# Reading a Nanobody Interface on Phosphinothricin Acetyltransferase

## The surface the binder covers

The surface in question is a patch of helices, strands and loops on phosphinothricin acetyltransferase, a bacterial enzyme that inactivates the herbicide phosphinothricin. The binder is a nanobody, a single antibody domain that reaches its target mainly through three loops, CDR1, CDR2 and CDR3. Structures and outcomes alike are computed, not measured: each verdict on binding rests on how the interface scores in a predicted structure. Whether any of these designs really binds is unknown.

Target sequence: MSIRPATQDDAAAIAAIYNPYIRDTVITFEYDEVSAAEIAARIAKVQQHFDWLVLEEAGRIVGYAYYGKFRERKAYDGTVETSIYLVGDASGQGRGRRLYAALLEAIKAKGFREVIGCLALPNEASVALHEKMGFAKVGHFPGVGFKFGRFVDVGFWQLSVGNSE

Starting binder sequence: QVQLQESGGGLVQAGGSLRLSCAASGNIYGIDDTGWYRQAPGKEREFVAGISNDGGTYYADSVKGRFTISRDNAKNTVYLQMNSLKPEDTAVYYCAVDHQQGGAHHFFDYYWGQGTQVTVSS

Residues are numbered sequentially along each chain as shown, not by an antibody scheme.

The target's patch has three characters. One helix offers small alanines (Ala37, Ala40, Ala41, Ala44) beside Lys45 and Gln48. Around it lie charged residues: Glu30, Glu38, Arg42, Lys69 and Glu72. Further over, strands present a greasier area with Cys118, Phe141, Val144, Val154 and Phe156.

In the starting model, the binder's CDR1 and CDR2 sit largely over the helix, while CDR3 spans the charged residues and the strands. Each trial below makes two replacements in the working design, the best one so far.

## The helix under CDR1 and CDR2

Do D33Y in CDR1 and F108E in CDR3 improve complementarity at the interface with the target? No, predicted binding worsens by a large margin, and the working design stays as it is. The binder's Asp33 forms a salt bridge with the target's Lys45 and packs against it, while the binder's Phe108 packs on the target's Arg42. Neither new side chain settles into a reliable modelled position. Tyr33 has no negative charge to offer Lys45, which probably hurts, but the two replacements can't be judged separately.

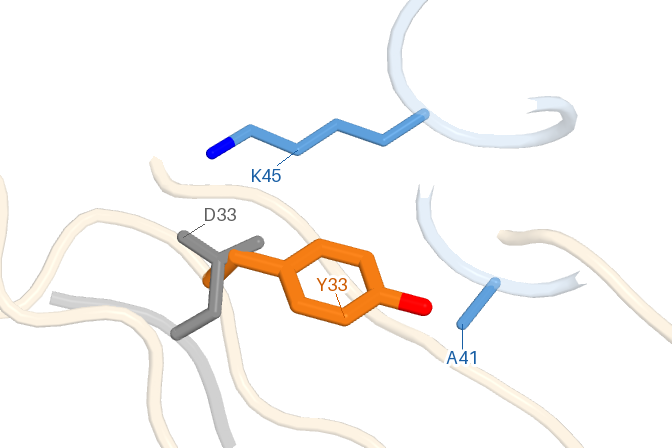
Close-up of D33Y, with the old side chain gray, the new one orange and the target's Ala41 and Lys45 blue. Here and below, any dashes link polar atoms that lie close in one sampled model; the text goes by what most predictions agree on, which may be fewer bonds.

Is this binder improved by Y58K in CDR2 together with F107L in CDR3? It appears not; predicted binding is much worse, and the replacements are dropped. The binder's Tyr58 lies across the target's Ala44, Lys45 and Gln48, whereas its Phe107 has no steady contact to lose. The model can't place either newcomer with confidence. A likely problem is that Lys58 brings a positive charge towards Lys45, where an aromatic ring used to pack.

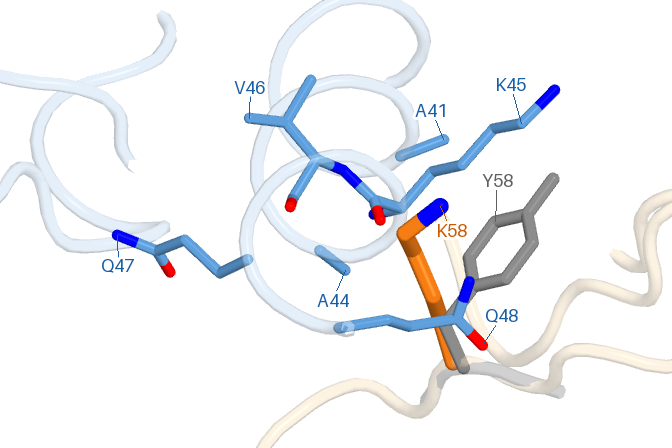
Close-up of Y58K laid onto the earlier design's pose, with the target's Ala41, Ala44, Lys45, Val46, Gln47 and Gln48.

Could Y58R in CDR2 and Y110R in CDR3, made together, strengthen, weaken or preserve binding to the target? They weaken it greatly, by this estimate, so the working design is kept. Besides the contacts of Tyr58 on the helix, the trial gives up those of the binder's Tyr110, which packs on the target's Glu38. An arginine near Glu38 might sound attractive, yet neither arginine finds a dependable position in the model. At position 58, the likely trouble is again positive charge near Lys45 in place of an aromatic ring.

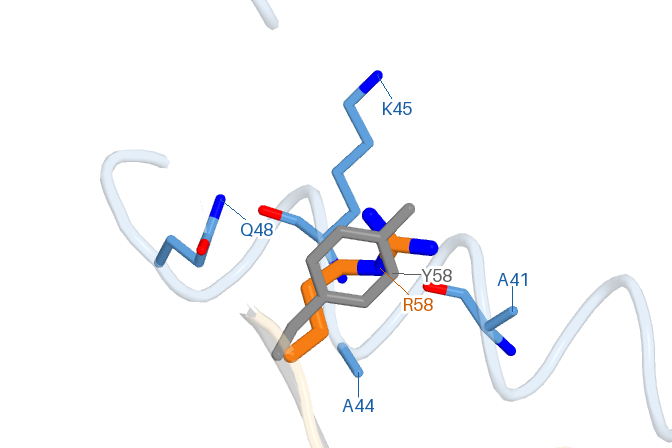
Close-up of Y58R laid onto the earlier design's pose, with the target's Ala41, Ala44, Lys45 and Gln48.

## The charged edge beside the helix

Do D54E in CDR2 and Y110W in CDR3 improve complementarity with the target? No, predicted binding worsens, and neither is carried forward. The binder's Asp54 makes a salt bridge with the target's Lys69. Glu54 keeps that bridge, but its longer side chain also comes close to the target's Glu72, which carries the same charge. Meanwhile Trp110 has only a slight contact with Glu38, where Tyr110 packs properly. Repulsion from Glu72 may contribute, though the trial can't separate it from the change at 110.

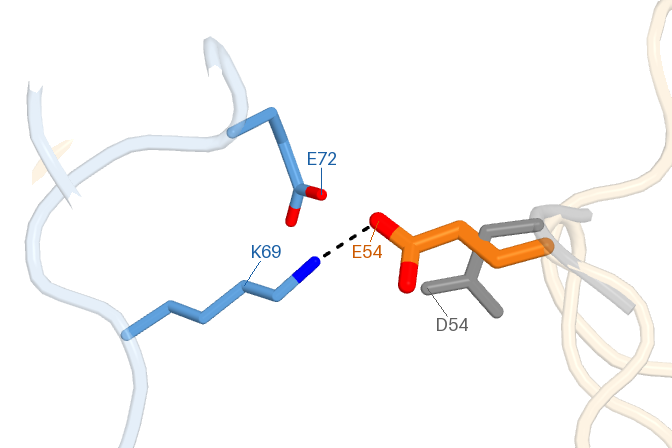
Close-up of D54E, with the target's Lys69 and Glu72.

Is this binder improved by D54G and Y58W, both in CDR2? It appears not; the predicted loss is large, and the working design stands. Trp58 looks good by itself: it still packs on the target's Ala44, Lys45 and Gln48, and its side chain adds a hydrogen bond to the backbone of Ala41. Gly54, however, has no side chain with which to hold Lys69, and that salt bridge disappears. The lost charge pairing is the more visible suspect, but no trial tests either replacement alone.

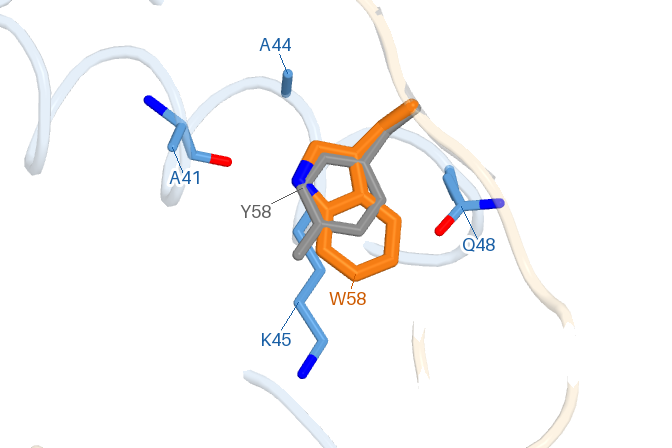
Close-up of Y58W, with the target's Ala41, Ala44, Lys45 and Gln48.

What is the best estimate for G56Q in CDR2 with F108D in CDR3: stronger, weaker or preserved binding? Much weaker, by this estimate, and the pair is set aside. The binder's Gly56 only grazes the target's Gln48, so little contact is at stake there. Phe108 packs on Arg42, and an aspartate could in principle attract that positive charge. Even so, the model gives no trustworthy position for Asp108 or Gln56. Perhaps opposite charge doesn't make up for the lost aromatic surface.

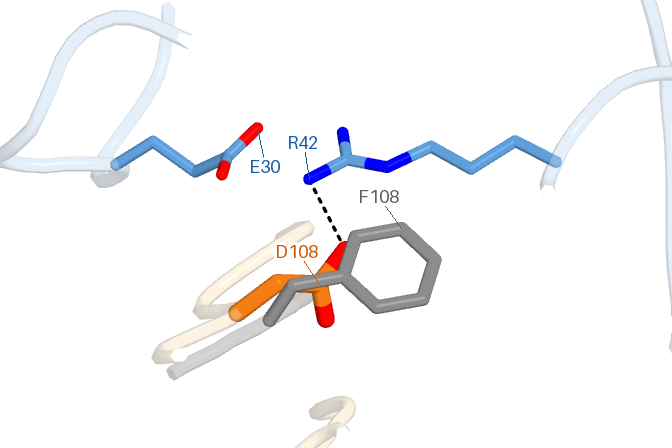
Close-up of F108D, with the target's Glu30 and Arg42.

Do D33M in CDR1 and G56K in CDR2 improve the fit to the target? No, predicted binding worsens greatly, and the working design is unchanged. Asp33 again gives up its salt bridge and packing with Lys45, this time to an uncharged methionine. Neither Met33 nor Lys56 is placed reliably. As with the tyrosine tried at 33, the missing negative charge is a plausible cause, although Lys56 may also play a part.

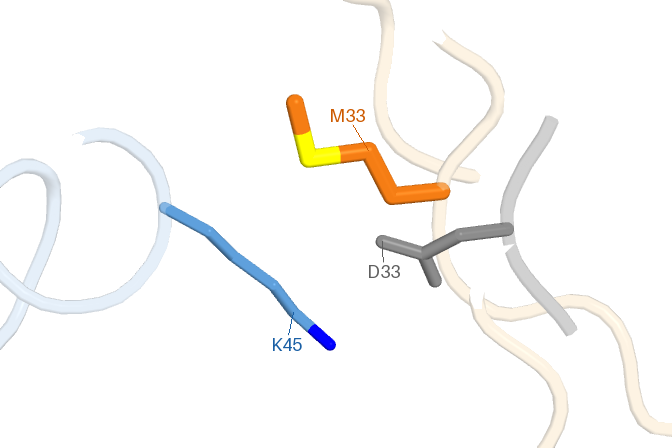
Close-up of D33M, with the target's Lys45.

## The strands and loops facing CDR3

Is this binder improved by Y59H in CDR2 and A104F in CDR3? It appears so: predicted binding improves, and both replacements enter the working design. At 59, the binder's backbone hydrogen bond to the target's Gln8 remains after the side chain changes. At 104, small Ala104 packs on Cys118, while Phe104 packs on Phe141, Val144 and Phe156. A large, greasy ring plausibly suits that greasy area better than a single methyl group, though the gain belongs formally to the pair.

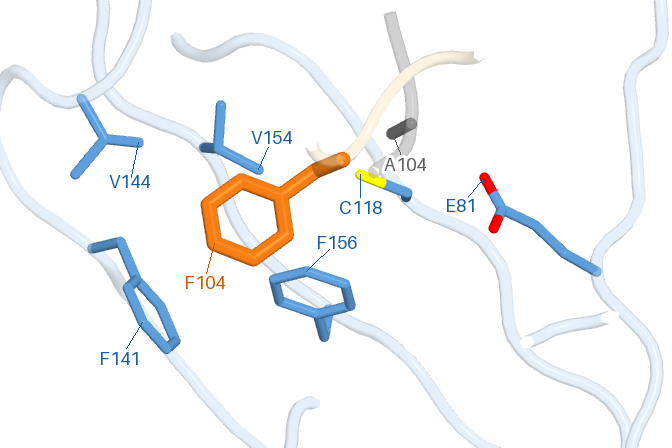
Close-up of A104F, with the target's Glu81, Cys118, Phe141, Val144, Val154 and Phe156.

Would Y58N in CDR2 and F108L in CDR3 strengthen, weaken or preserve binding to the target? They weaken it severely, by this estimate, and the working design keeps its tyrosine and phenylalanine. Those two rings pack on the helix residues Ala44, Lys45 and Gln48 and on Arg42, respectively. Neither replacement has a confident position in the model. Asn58 is smaller and polar, and Leu108 is greasy but not aromatic, so the loss of both rings may be what matters.

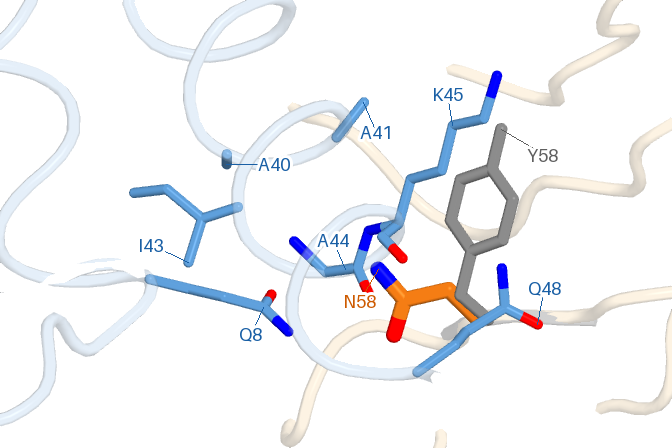
Close-up of Y58N laid onto the earlier design's pose, with the target's Gln8, Ala40, Ala41, Ile43, Ala44, Lys45 and Gln48.

Do H105M and F108Y, both in CDR3, improve complementarity at the interface? Yes, predicted binding improves, and both are carried forward. Met105 packs on the target's Phe29 and Cys118, just as His105 does in the working design. Tyr108 keeps the packing on Arg42 and adds packing on Glu30. A tyrosine keeps the aromatic ring and gains a polar group, which may suit these charged neighbors, but the trial doesn't show how much each replacement contributes.

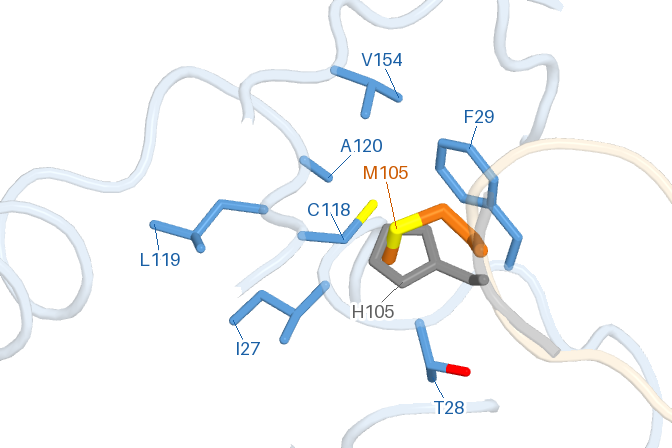
Close-up of H105M, with the target's Ile27, Thr28, Phe29, Cys118, Leu119, Ala120 and Val154.

## CDR3 and CDR2 side by side

Is this binder improved by Y108F and Y110H in CDR3? It appears not; predicted binding worsens, and Tyr108 and Tyr110 stay. Phe108, the residue found in the starting binder, now has only slight contact with Glu30 and Arg42. His110 still packs on Glu38 and gains a hydrogen bond to it, but the hydrogen bond that Tyr110 makes to Arg42 in the working design is gone. The weaker hold on Arg42 from both positions may explain the result.

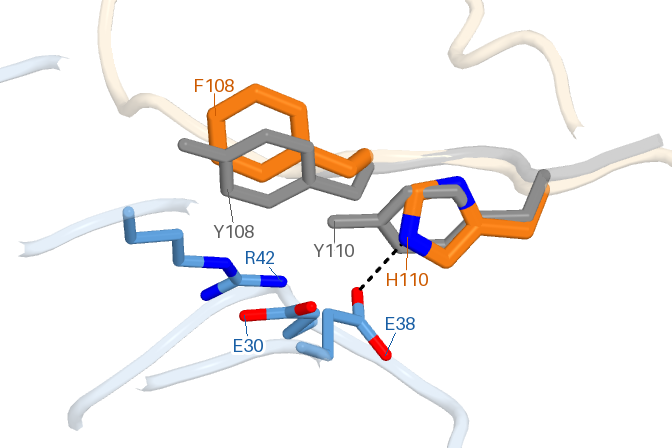
Close-up of Y110H and Y108F, with the target's Glu30, Glu38 and Arg42.

What is the best estimate for G56S and T57P in CDR2: stronger, weaker or preserved binding? About preserved, by this estimate, so the working design is not replaced. Ser56 gains a backbone hydrogen bond to the target's Gln48, where Gly56 makes only a glancing contact. Pro57 keeps the backbone hydrogen bond to Gln48 that Thr57 already has. The contacts don't explain why the extra bond brings no predicted gain.

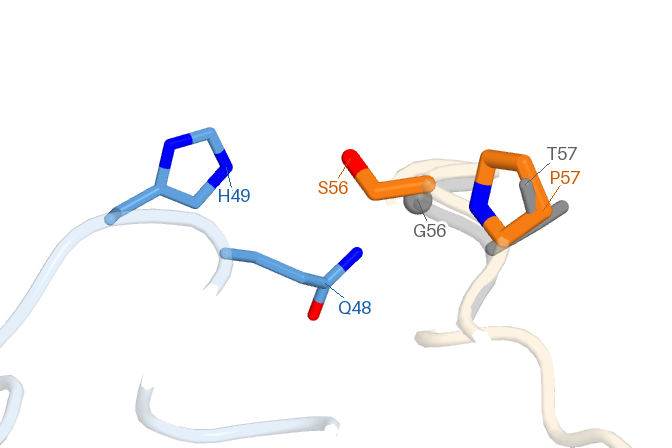
Close-up of T57P and G56S, with the target's Gln48 and His49.

Do F104Y and Y110N in CDR3 improve the match with the target? No, predicted binding worsens, and the working design remains. Tyr104 keeps Phe156 but exchanges Phe141 and Val144 for Arg71. Asn110 makes a hydrogen bond to Glu38, yet loses the packing there and the hydrogen bond to Arg42. Elsewhere, the binder's Phe47 no longer packs on Ala37, nor Tyr108 on Arg42, although Asp32 is also relieved of its like-charged neighbor Glu72. The added polarity of Tyr104 may fit the greasy area less well.

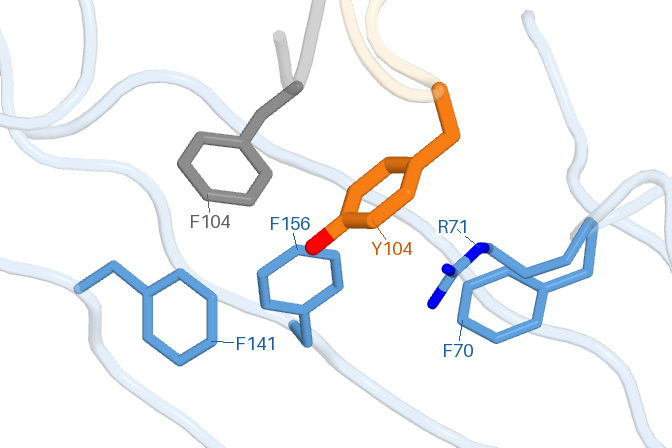
Close-up of F104Y with the old binder laid onto the new pose, showing the target's Phe70, Arg71, Phe141 and Phe156.

Is this binder improved by Y58V in CDR2 and Y108N in CDR3? It appears not; predicted binding is far worse, and both tyrosines are retained. Tyr58 packs on Ala44, Lys45 and Gln48, and Tyr108 on Glu30 and Arg42. The model finds no dependable position for Val58 or Asn108. Valine is greasy but small, and asparagine is polar but has no ring, so lost aromatic surface is again a reasonable inference.

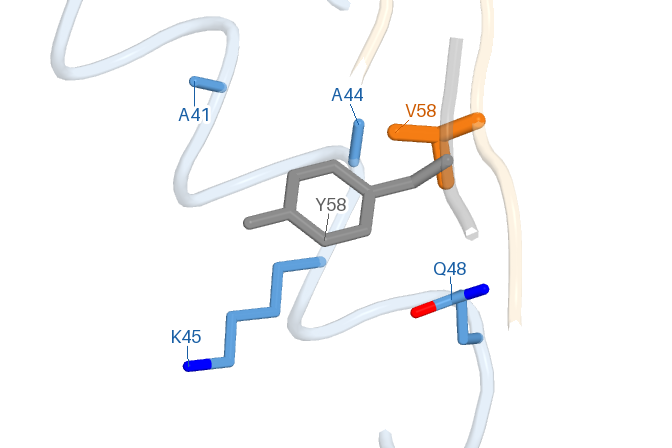
Close-up of Y58V, with the target's Ala41, Ala44, Lys45 and Gln48.

Could F104M and Y110N in CDR3 strengthen, weaken or preserve binding to the target? They weaken it, by this estimate, and the working design is kept. Met104 still packs on Phe141 and Phe156 but loses Val144. Asn110 keeps a hydrogen bond to Glu38 while giving up the packing there and the hydrogen bond to Arg42. Smaller contact surface at both positions may be responsible, and the shares can't be divided.

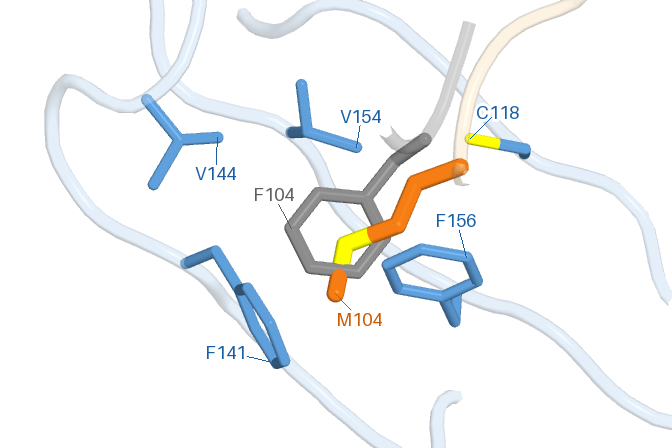
Close-up of F104M, with the target's Cys118, Phe141, Val144, Val154 and Phe156.

The best design overall is therefore the starting binder with Y59H, A104F, H105M and F108Y. It is predicted to bind better than the start, and its modelled interface is held with moderate confidence.

Final binder sequence: QVQLQESGGGLVQAGGSLRLSCAASGNIYGIDDTGWYRQAPGKEREFVAGISNDGGTYHADSVKGRFTISRDNAKNTVYLQMNSLKPEDTAVYYCAVDHQQGGFMHFYDYYWGQGTQVTVSS

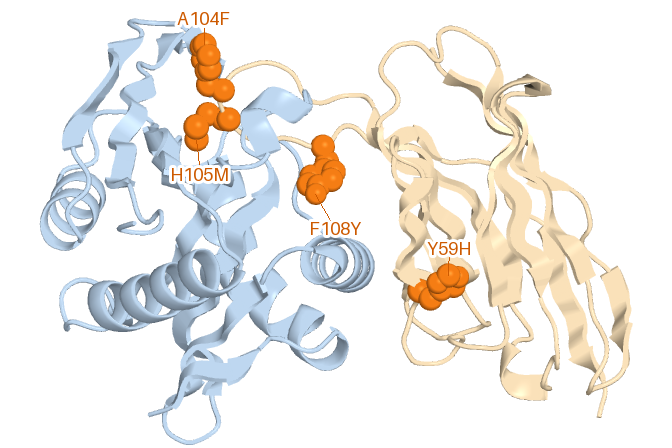
The whole final complex, with the target pale blue, the binder pale orange and the side chains that differ from the start shown as orange spheres.

## What this target wants from a binder

Over the helix, the predictions favor a tyrosine at binder position 58, packed on Ala44, Lys45 and Gln48. Lysine, arginine, asparagine and valine all come with large predicted losses, each alongside another replacement. Tryptophan keeps the contacts, but it is tested only with the loss of Asp54, so it remains an open question.

Around the helix, negative charge matters. Aspartate at 33 faces Lys45, and aspartate at 54 faces Lys69. The predictions advise against uncharged side chains at either position, and against a longer acid at 54 that approaches Glu72, though every one of these tests includes a second change.

In CDR3, position 104 favors a large, purely greasy ring against Phe141, Val144 and Phe156. Tyrosine and methionine there do worse, but both are tested with Y110N. Position 108 favors tyrosine beside Glu30 and Arg42; acids, leucine and asparagine accompany large losses. Tyrosine also looks best at 110, where it reaches Glu38 and Arg42, since arginine, tryptophan, histidine and asparagine all appear in weaker designs.

Other positions seem more forgiving. Histidine at 59 and methionine at 105 are compatible with improvement, and serine at 56 with proline at 57 leaves the prediction about level. Glutamine or lysine at 56 appears only in much weaker pairs, so bulk there is a doubtful choice. The broad lesson is to match each neighborhood: rings on the helix and greasy strands, acids facing the lysines, and no new charge without a suitable partner.